# Minibinder variants against tRNA-specific adenosine deaminase

The target is tRNA-specific adenosine deaminase from Alphaproteobacteria.

Target sequence: MSLTPMEIALLEAQEARKKDEIPVGAVITRGNTIIARAGNWIKASHDPTGHAEMRVIRMACEIFQSERLPDCDLYVTLEPCAMCAAAISFARVRRLYYATNDAKGGAIEHGPRFYQQPTCHHRPEIYSGFKEKEAAQLLKDFFAQKRHEK

Starting binder sequence: MTLKELRKLIAEILYLASEELMAKYKNAQVYIFVEDNEDGDSMPAASVNKEAENYDEAKKEFKKLIKKYKKILLKEAQ

Structure prediction before any mutation:
């Protein structure tokens, strides 16, 4: 039995948590093939843009030596922020799947609602809610742990 | 052919082989990644999940499919 792309993204989120990163994970597929998988890598890389989505976009573009991923789908455990929503658009990603929403930092159904803006020239098909509870719980556990450690 | 053109060609070969493999072996899953070769150049590589029920058969078929698409895509590059 193979794991679904969102299940793989959740494994990446769990690995990020083990490294004291915010537990967000992402996967890019082309067809049924896994092209890239990664978690947040902000603190370890000293890179404020080290979001899981940015990492998998860069990995997939490196593999295919292209700045465009029109045949690719992106799965991420948390609603993308404005930066990542724009990067997904620039890469011409076909479909975006996200597990749980982010009222504070998300940019799809919250905040700037990037794909509804007149300066957004490419919009992926968007799907949400798959593995929502699992993704949300992982984030809750991480931030509860951080408060306990203080 | 440049190093970038070679990397792109290898990635496409692996992708086409992986999609055909998974059409034949529904329990197989393929992951494409980058690894260094013996010369230190970063190149696409692929692996088939070890937990696949038909792993040994899928691996043999994958190698065969890679050779198939290598032959096809190299002819198109001429």
């Amino acid at each position: 039995m193979s794991l679904t792309p969102m299940e793989i993204a959740l494994l990446e989120a769990q690995e990020a948590r083990k490294k004291d990163e915010i537990p967000v994970g992402a996967v890019i597929t082309r067809g049924n093939t896994i092209i890239a998988r990664a978690g947040n890598w902000i603190k370890a890389s000293h890179d404020p843009t080290g979001h899981a989505e940015m990492r998998v976009i860069r990995m997939a573009c490196e593999i295919f030596q292209s700045e465009r991923l029109p045949d690719c789908d992106l799965y991420v455990t948390l609603e993308p922020c404005a930066m990542c929503a724009a990067a997904i658009s620039f890469a011409r990603v076909r479909r975006l799947y996200y597990a749980t929403n982010d009222a504070k930092g998300g940019a799809i159904e919250h905040g700037p609602r990037f794909y509804q803006q007149p300066t957004c020239h490419h919009r992926p098909e968007i799907y949400s809610g798959f593995k929502e509870k699992e993704a949300a719980q992982l984030l809750k556990d991480f931030f509860a742990q951080k408060r306990h450690e203080k | 052919m440049t190093l970038k053109e070679l990397r792109k060609l290898i990635a496409e070969i692996l992708y086409l082989a992986s999609e055909e493999l998974m059409a034949k072996y529904k329990n197989a899953q393929v992951y494409i990644f980058v690894e260094d070769n013996e010369d230190g150049d970063s190149m696409p590589a692929a692996s088939v999940n070890k937990e696949a029920e038909n792993y040994d058969e899928a691996k043999k078929e994958f190698k065969k499919l890679i050779k198939k698409y290598k032959k096809i895509l190299l002819k198109e590059a001429q």

All structures and binding outcomes here are computed, not measured.

## Design 1

Problem: Is predicted binding tighter or looser after Glu19Ile in the starting binder, the first incumbent?

Solution: Far looser. Glu19, on the binder's first helix, lies against target Gly31 and Asn32 and hydrogen-bonds to Thr33 and the backbone of Asn32 and Thr33. With isoleucine, no reliable complex emerges, probably in part because a hydrocarbon side chain cannot form these bonds.

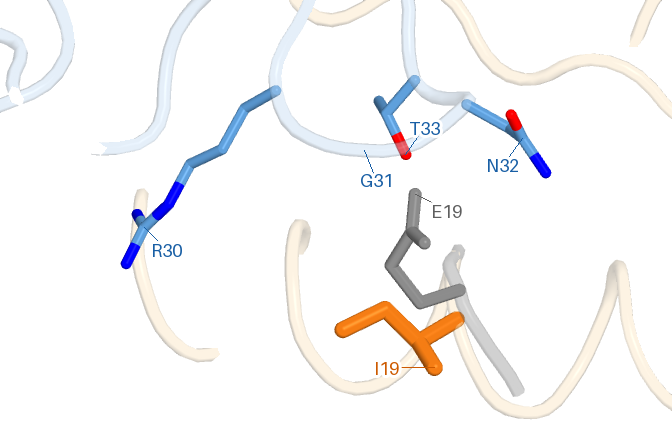
Glu19Ile is shown with the old side chain gray, the new one orange, and target Arg30, Gly31, Asn32 and Thr33 blue. In every panel, a dashed line is a polar contact in that particular model; a bond that most other predictions lack is treated as absent in the text.

## Design 2

Problem: Is the Glu19Gln+Val30Gln variant predicted to bind more tightly or more loosely than the incumbent?

Solution: Much more loosely, with no dependable placement on the target. Glutamine lacks the charge that may strengthen Glu19's hydrogen bonds. Val30, on the binder's first strand, pairs backbone to backbone with target Ile34, and glutamine favors strands less than valine does. Either substitution could be responsible.

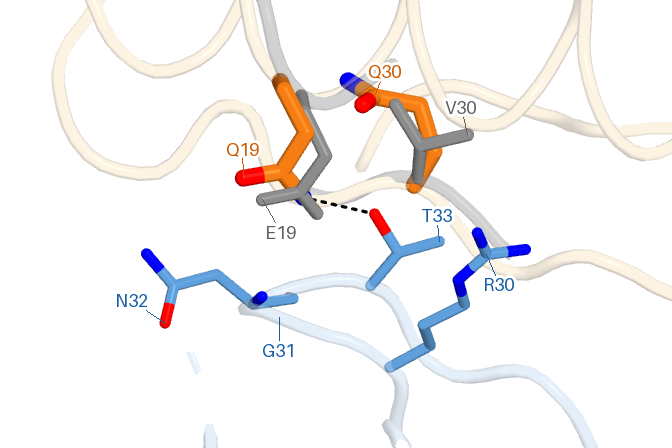
Glu19Gln+Val30Gln appears with target Arg30, Gly31, Asn32 and Thr33.

## Design 3

Problem: Is Arg7Pro expected to be affinity-enhancing, affinity-reducing or affinity-neutral?

Solution: Affinity-reducing. Arg7, on the binder's first helix, rests against target Gln65, whereas proline only grazes target Ile63. Binder Lys4 also loses its contact with Gln65, suggesting that proline, which cannot donate a backbone hydrogen bond, disturbs this end of the helix.

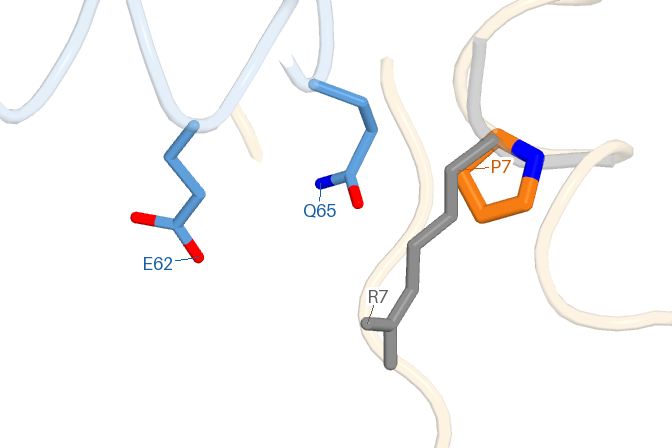
Arg7Pro is drawn beside target Glu62 and Gln65.

## Design 4

Problem: Is the effect of Glu12Pro+Ser18Thr on modelled affinity enhancing, neutral or detrimental?

Solution: Severely detrimental. On the incumbent's first helix, Glu12 forms a salt bridge with target Arg30 and touches Phe64, while binder Ser18 hydrogen-bonds to target Thr33. The variant cannot be placed with confidence. Proline removes the charge and may kink the helix, but its effect cannot be separated from threonine's.

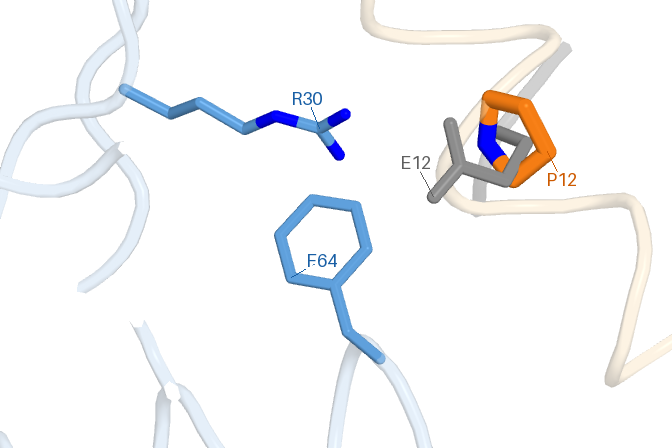
Glu12Pro is shown near target Arg30 and Phe64, with the variant laid onto the incumbent's pose.

## Design 5

Problem: Does Tyr15Glu+Val30Met bring a gain, a loss or no change in predicted affinity?

Solution: A large loss, and the binding position becomes uncertain. Tyr15, on the binder's first helix, lies against target Arg30 and Phe64, which plausibly suit a ring better than a carboxylate. Methionine might also unsettle the backbone pairing of binder position 30 with target Ile34.

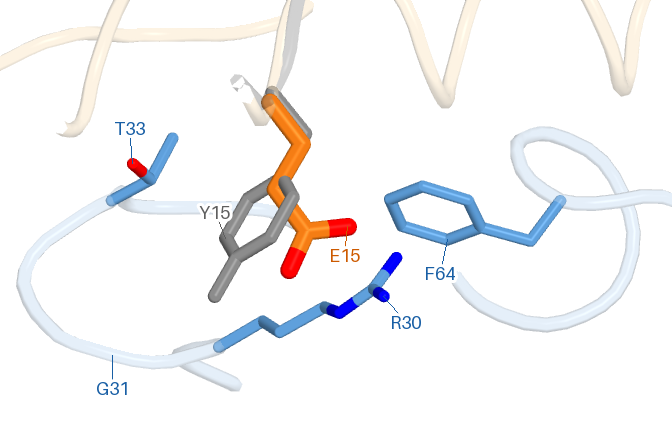
Tyr15Glu is overlaid on the incumbent's pose beside target Arg30, Gly31, Thr33 and Phe64.

## Design 6

Problem: Is modelled binding tighter or looser after Phe33Trp?

Solution: Much looser. Either ring at this site on the binder's first strand only brushes target Ile63. The variant even adds packing, from binder Ser18 to target Thr33 and from binder Val34 to target Glu62 and Ile63. The contacts do not explain the loss.

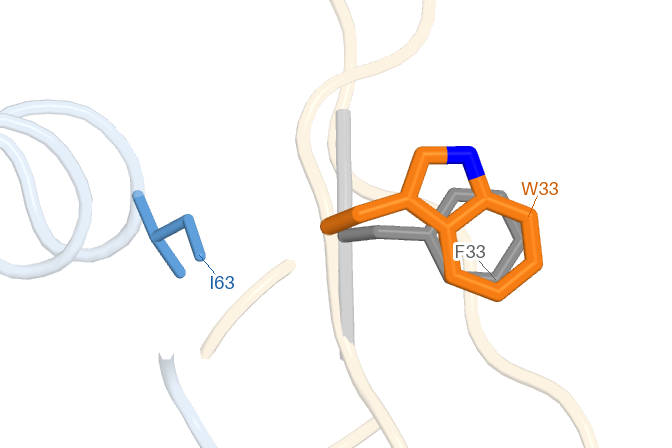
Phe33Trp appears next to target Ile63.

## Design 7

Problem: Compared with the incumbent, how tightly is the Tyr15Asp variant expected to bind?

Solution: Far more loosely, and no convincing complex forms. This substitution isolates binder position 15. Aspartate is probably too short and polar to replace the ring's packing against target Arg30 and Phe64, even though its charge complements the arginine.

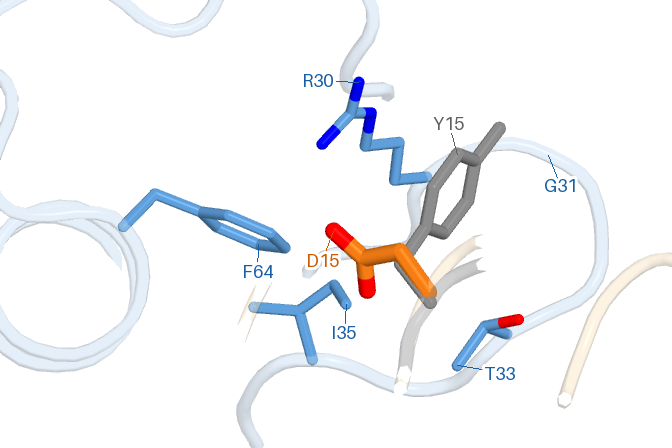
Tyr15Asp is overlaid on the incumbent's pose near target Arg30, Gly31, Thr33, Ile35 and Phe64.

## Design 8

Problem: Does the prediction make Asn27Asp affinity-enhancing, affinity-reducing or affinity-neutral?

Solution: Affinity-enhancing, and the variant becomes the incumbent. This binder loop residue makes only glancing contact with target Ser2 before and after, so the contacts leave the gain unexplained. Aspartate adds negative charge with little change in shape, which makes a longer-range electrostatic effect one possibility.

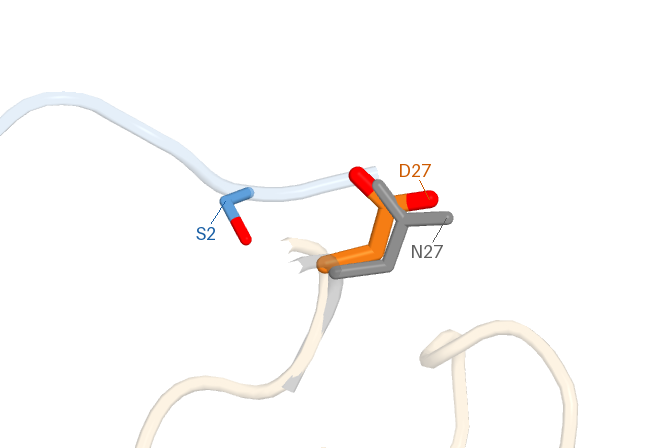
Asn27Asp is drawn with target Ser2.

## Design 9

Problem: Is Tyr15Trp+Pro44Trp enhancing, neutral or detrimental for computed affinity?

Solution: Strongly detrimental. In the incumbent, Tyr15 sits against target Arg30 and Phe64, while Pro44, on the binder's second strand, just reaches target Ile63. The variant has no trustworthy bound arrangement. The added bulk may crowd the interface or strain the fold, but neither tryptophan can be singled out.

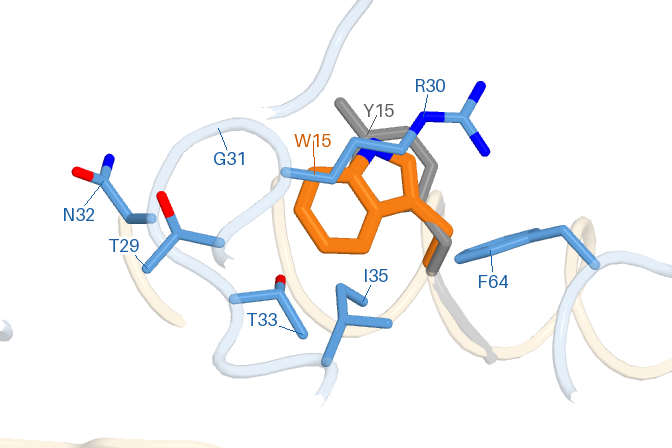
Tyr15Trp is superimposed on the incumbent's pose among target residues including Arg30, Thr33 and Phe64.

## Design 10

Problem: Is a gain, a loss or no change in affinity predicted for Ile32Val+Glu51Asp?

Solution: A large loss, with no reliable docking. Binder Ile32 pairs its strand backbone with target Ile34 and nestles against Thr33, Ile35 and Ile63. Binder Glu51, in a loop, has no persistent target contact. The smaller valine may underfill its site, although an indirect effect of Glu51Asp remains possible.

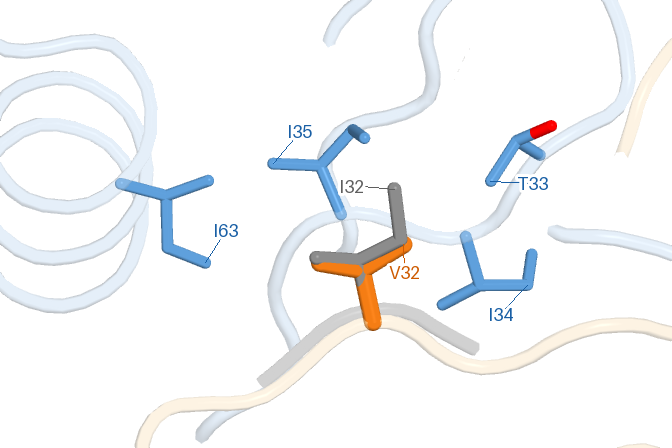
Ile32Val appears among target Thr33, Ile34, Ile35 and Ile63.

## Design 11

Problem: Does Glu12Trp make predicted binding tighter or looser?

Solution: Far looser. Tryptophan still lies against target Arg30 and Phe64 but cannot form glutamate's salt bridge, and binder Arg7 loses contact with target Gln65. Packing alone seems a poor replacement for the charge pair.

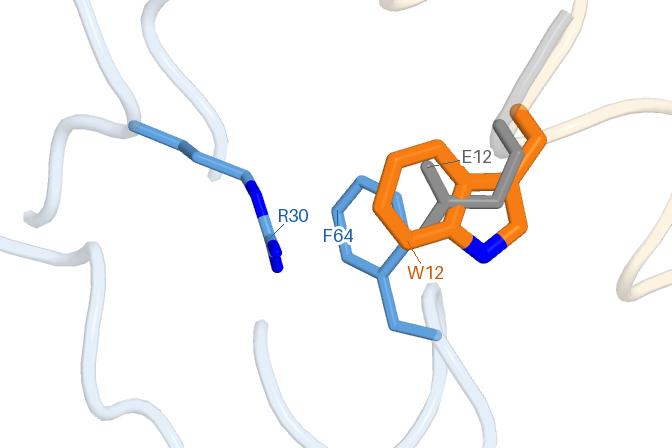
Glu12Trp is shown beside target Arg30 and Phe64.

## Design 12

Problem: Is the Glu12Leu+Glu19Gly variant modelled as binding more tightly or more loosely than the incumbent?

Solution: Much more loosely, and its placement is unresolved. Leucine cannot keep the salt bridge to target Arg30. Glycine has no side chain to hydrogen-bond with target Asn32 and Thr33, and it may also destabilise the binder's helix. Both substitutions plausibly contribute.

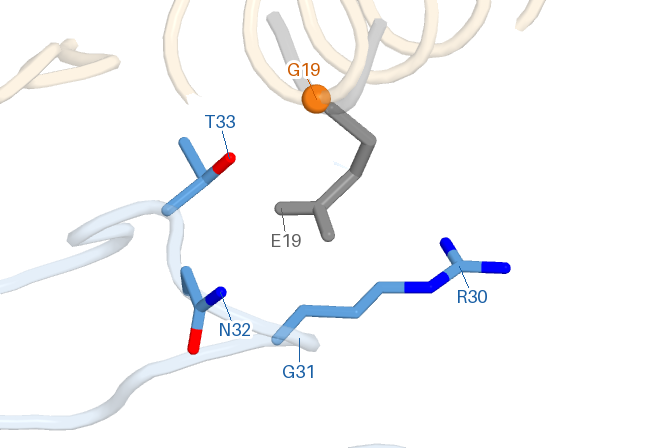
Glu19Gly is drawn with target Arg30, Gly31, Asn32 and Thr33.

## Design 13

Problem: Which predicted category fits Tyr15Trp+Glu19Ser: affinity-enhancing, affinity-reducing or affinity-neutral?

Solution: Sharply affinity-reducing. Binder Trp15 keeps the packing against target Arg30 and Phe64 and adds a hydrogen bond to the Arg30 backbone, while binder Val30 gains contact with target Thr33. Binder Ser19, however, has none of glutamate's steady contacts with target Gly31, Asn32 and Thr33. That loss is the likelier cause, though neither substitution is tested alone.

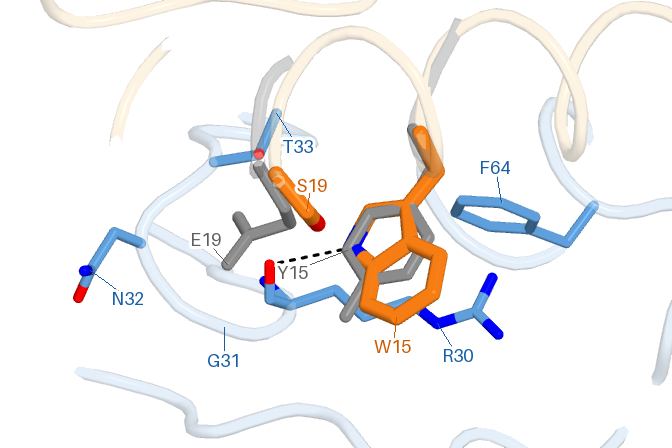
Tyr15Trp+Glu19Ser appears with target Arg30, Gly31, Asn32, Thr33 and Phe64.

## Design 14

Problem: Is the expected effect of Ala11Val+Ala28Thr on affinity enhancing, neutral or detrimental?

Solution: Highly detrimental. Like alanine, Val11 on the binder's first helix meets target Ile63 and Phe64, while binder loop position 28 goes from no stable contact to skimming target Ser2. Binder Glu12 and Tyr15 both lose target Phe64, and binder Ile32 loses target Ile35. The branched valine may wedge the surfaces apart, though threonine could share the blame.

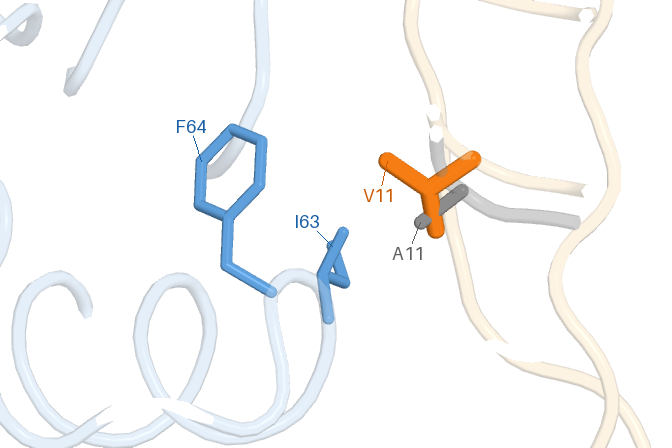
Ala11Val is shown near target Ile63 and Phe64.

## Design 15

Problem: Does computed affinity show a gain, a loss or no change from Tyr31Glu?

Solution: A gain, and Tyr31Glu joins Asn27Asp in the incumbent. On the binder's first strand, glutamate preserves tyrosine's packing against target Ile34 and adds a salt bridge to target Arg37. The new charge pair probably accounts for the improvement.

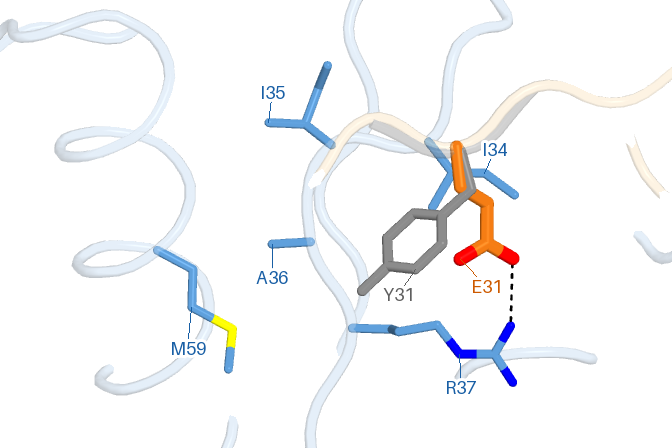
Tyr31Glu is drawn with target Ile34, Ile35, Ala36, Arg37 and Met59.

## Design 16

Problem: Is binding expected to be tighter or looser after Arg7Lys+Ile13Ala?

Solution: Tighter, and both substitutions in the binder's first helix are kept. Lys7 retains arginine's positive charge and its contact with target Gln65, while binder position 13 has no lasting target contact before or after. The contacts reveal neither the reason nor which substitution matters.

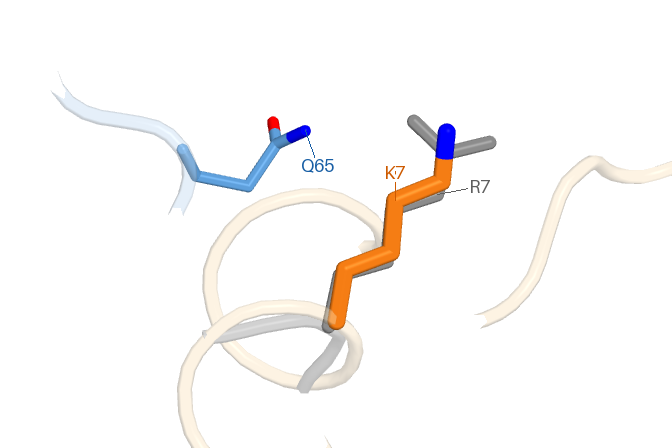
Arg7Lys appears beside target Gln65.

## The best design

Design 16 is the best overall. It carries Arg7Lys+Ile13Ala+Asn27Asp+Tyr31Glu, its interface is confidently modelled, and its predicted binding is far better than that of the starting binder.

Final sequence: MTLKELKKLIAEALYLASEELMAKYKDAQVEIFVEDNEDGDSMPAASVNKEAENYDEAKKEFKKLIKKYKKILLKEAQ

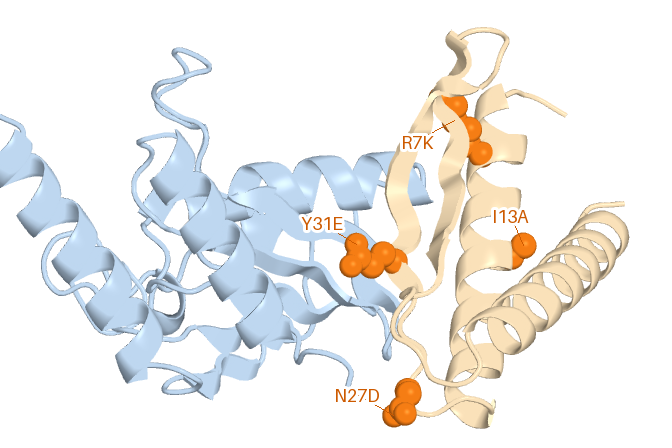
The whole final complex shows the target in pale blue, the binder in pale orange, and side chains that differ from the start as orange spheres.

## What this target wants from a binder

The predictions favor a helix and a strand that together engage the target from Arg30 to Arg37 and from Ile63 to Gln65.

On the binder's helix, they favor glutamate at 12 for the salt bridge to target Arg30, tyrosine at 15 against target Arg30 and Phe64, and glutamate at 19 for hydrogen bonds to target Asn32 and Thr33. Single substitutions support each choice. A small alanine at 11, facing target Ile63 and Phe64, also seems preferred, on evidence from a paired change.

On the binder's strand, Val30 and Ile32 pair with the backbone of target Ile34, and the full hydrophobic bulk of binder Ile32 appears useful. Glutamate at 31 is favored opposite target Arg37. Asn27Asp and Arg7Lys+Ile13Ala also improve predicted binding, for unclear reasons.

The predictions argue against proline in the binder's first helix, removal of its Glu12 or Glu19, an acidic side chain at 15, and tryptophan at 33. Added contacts alone do not guarantee a better design.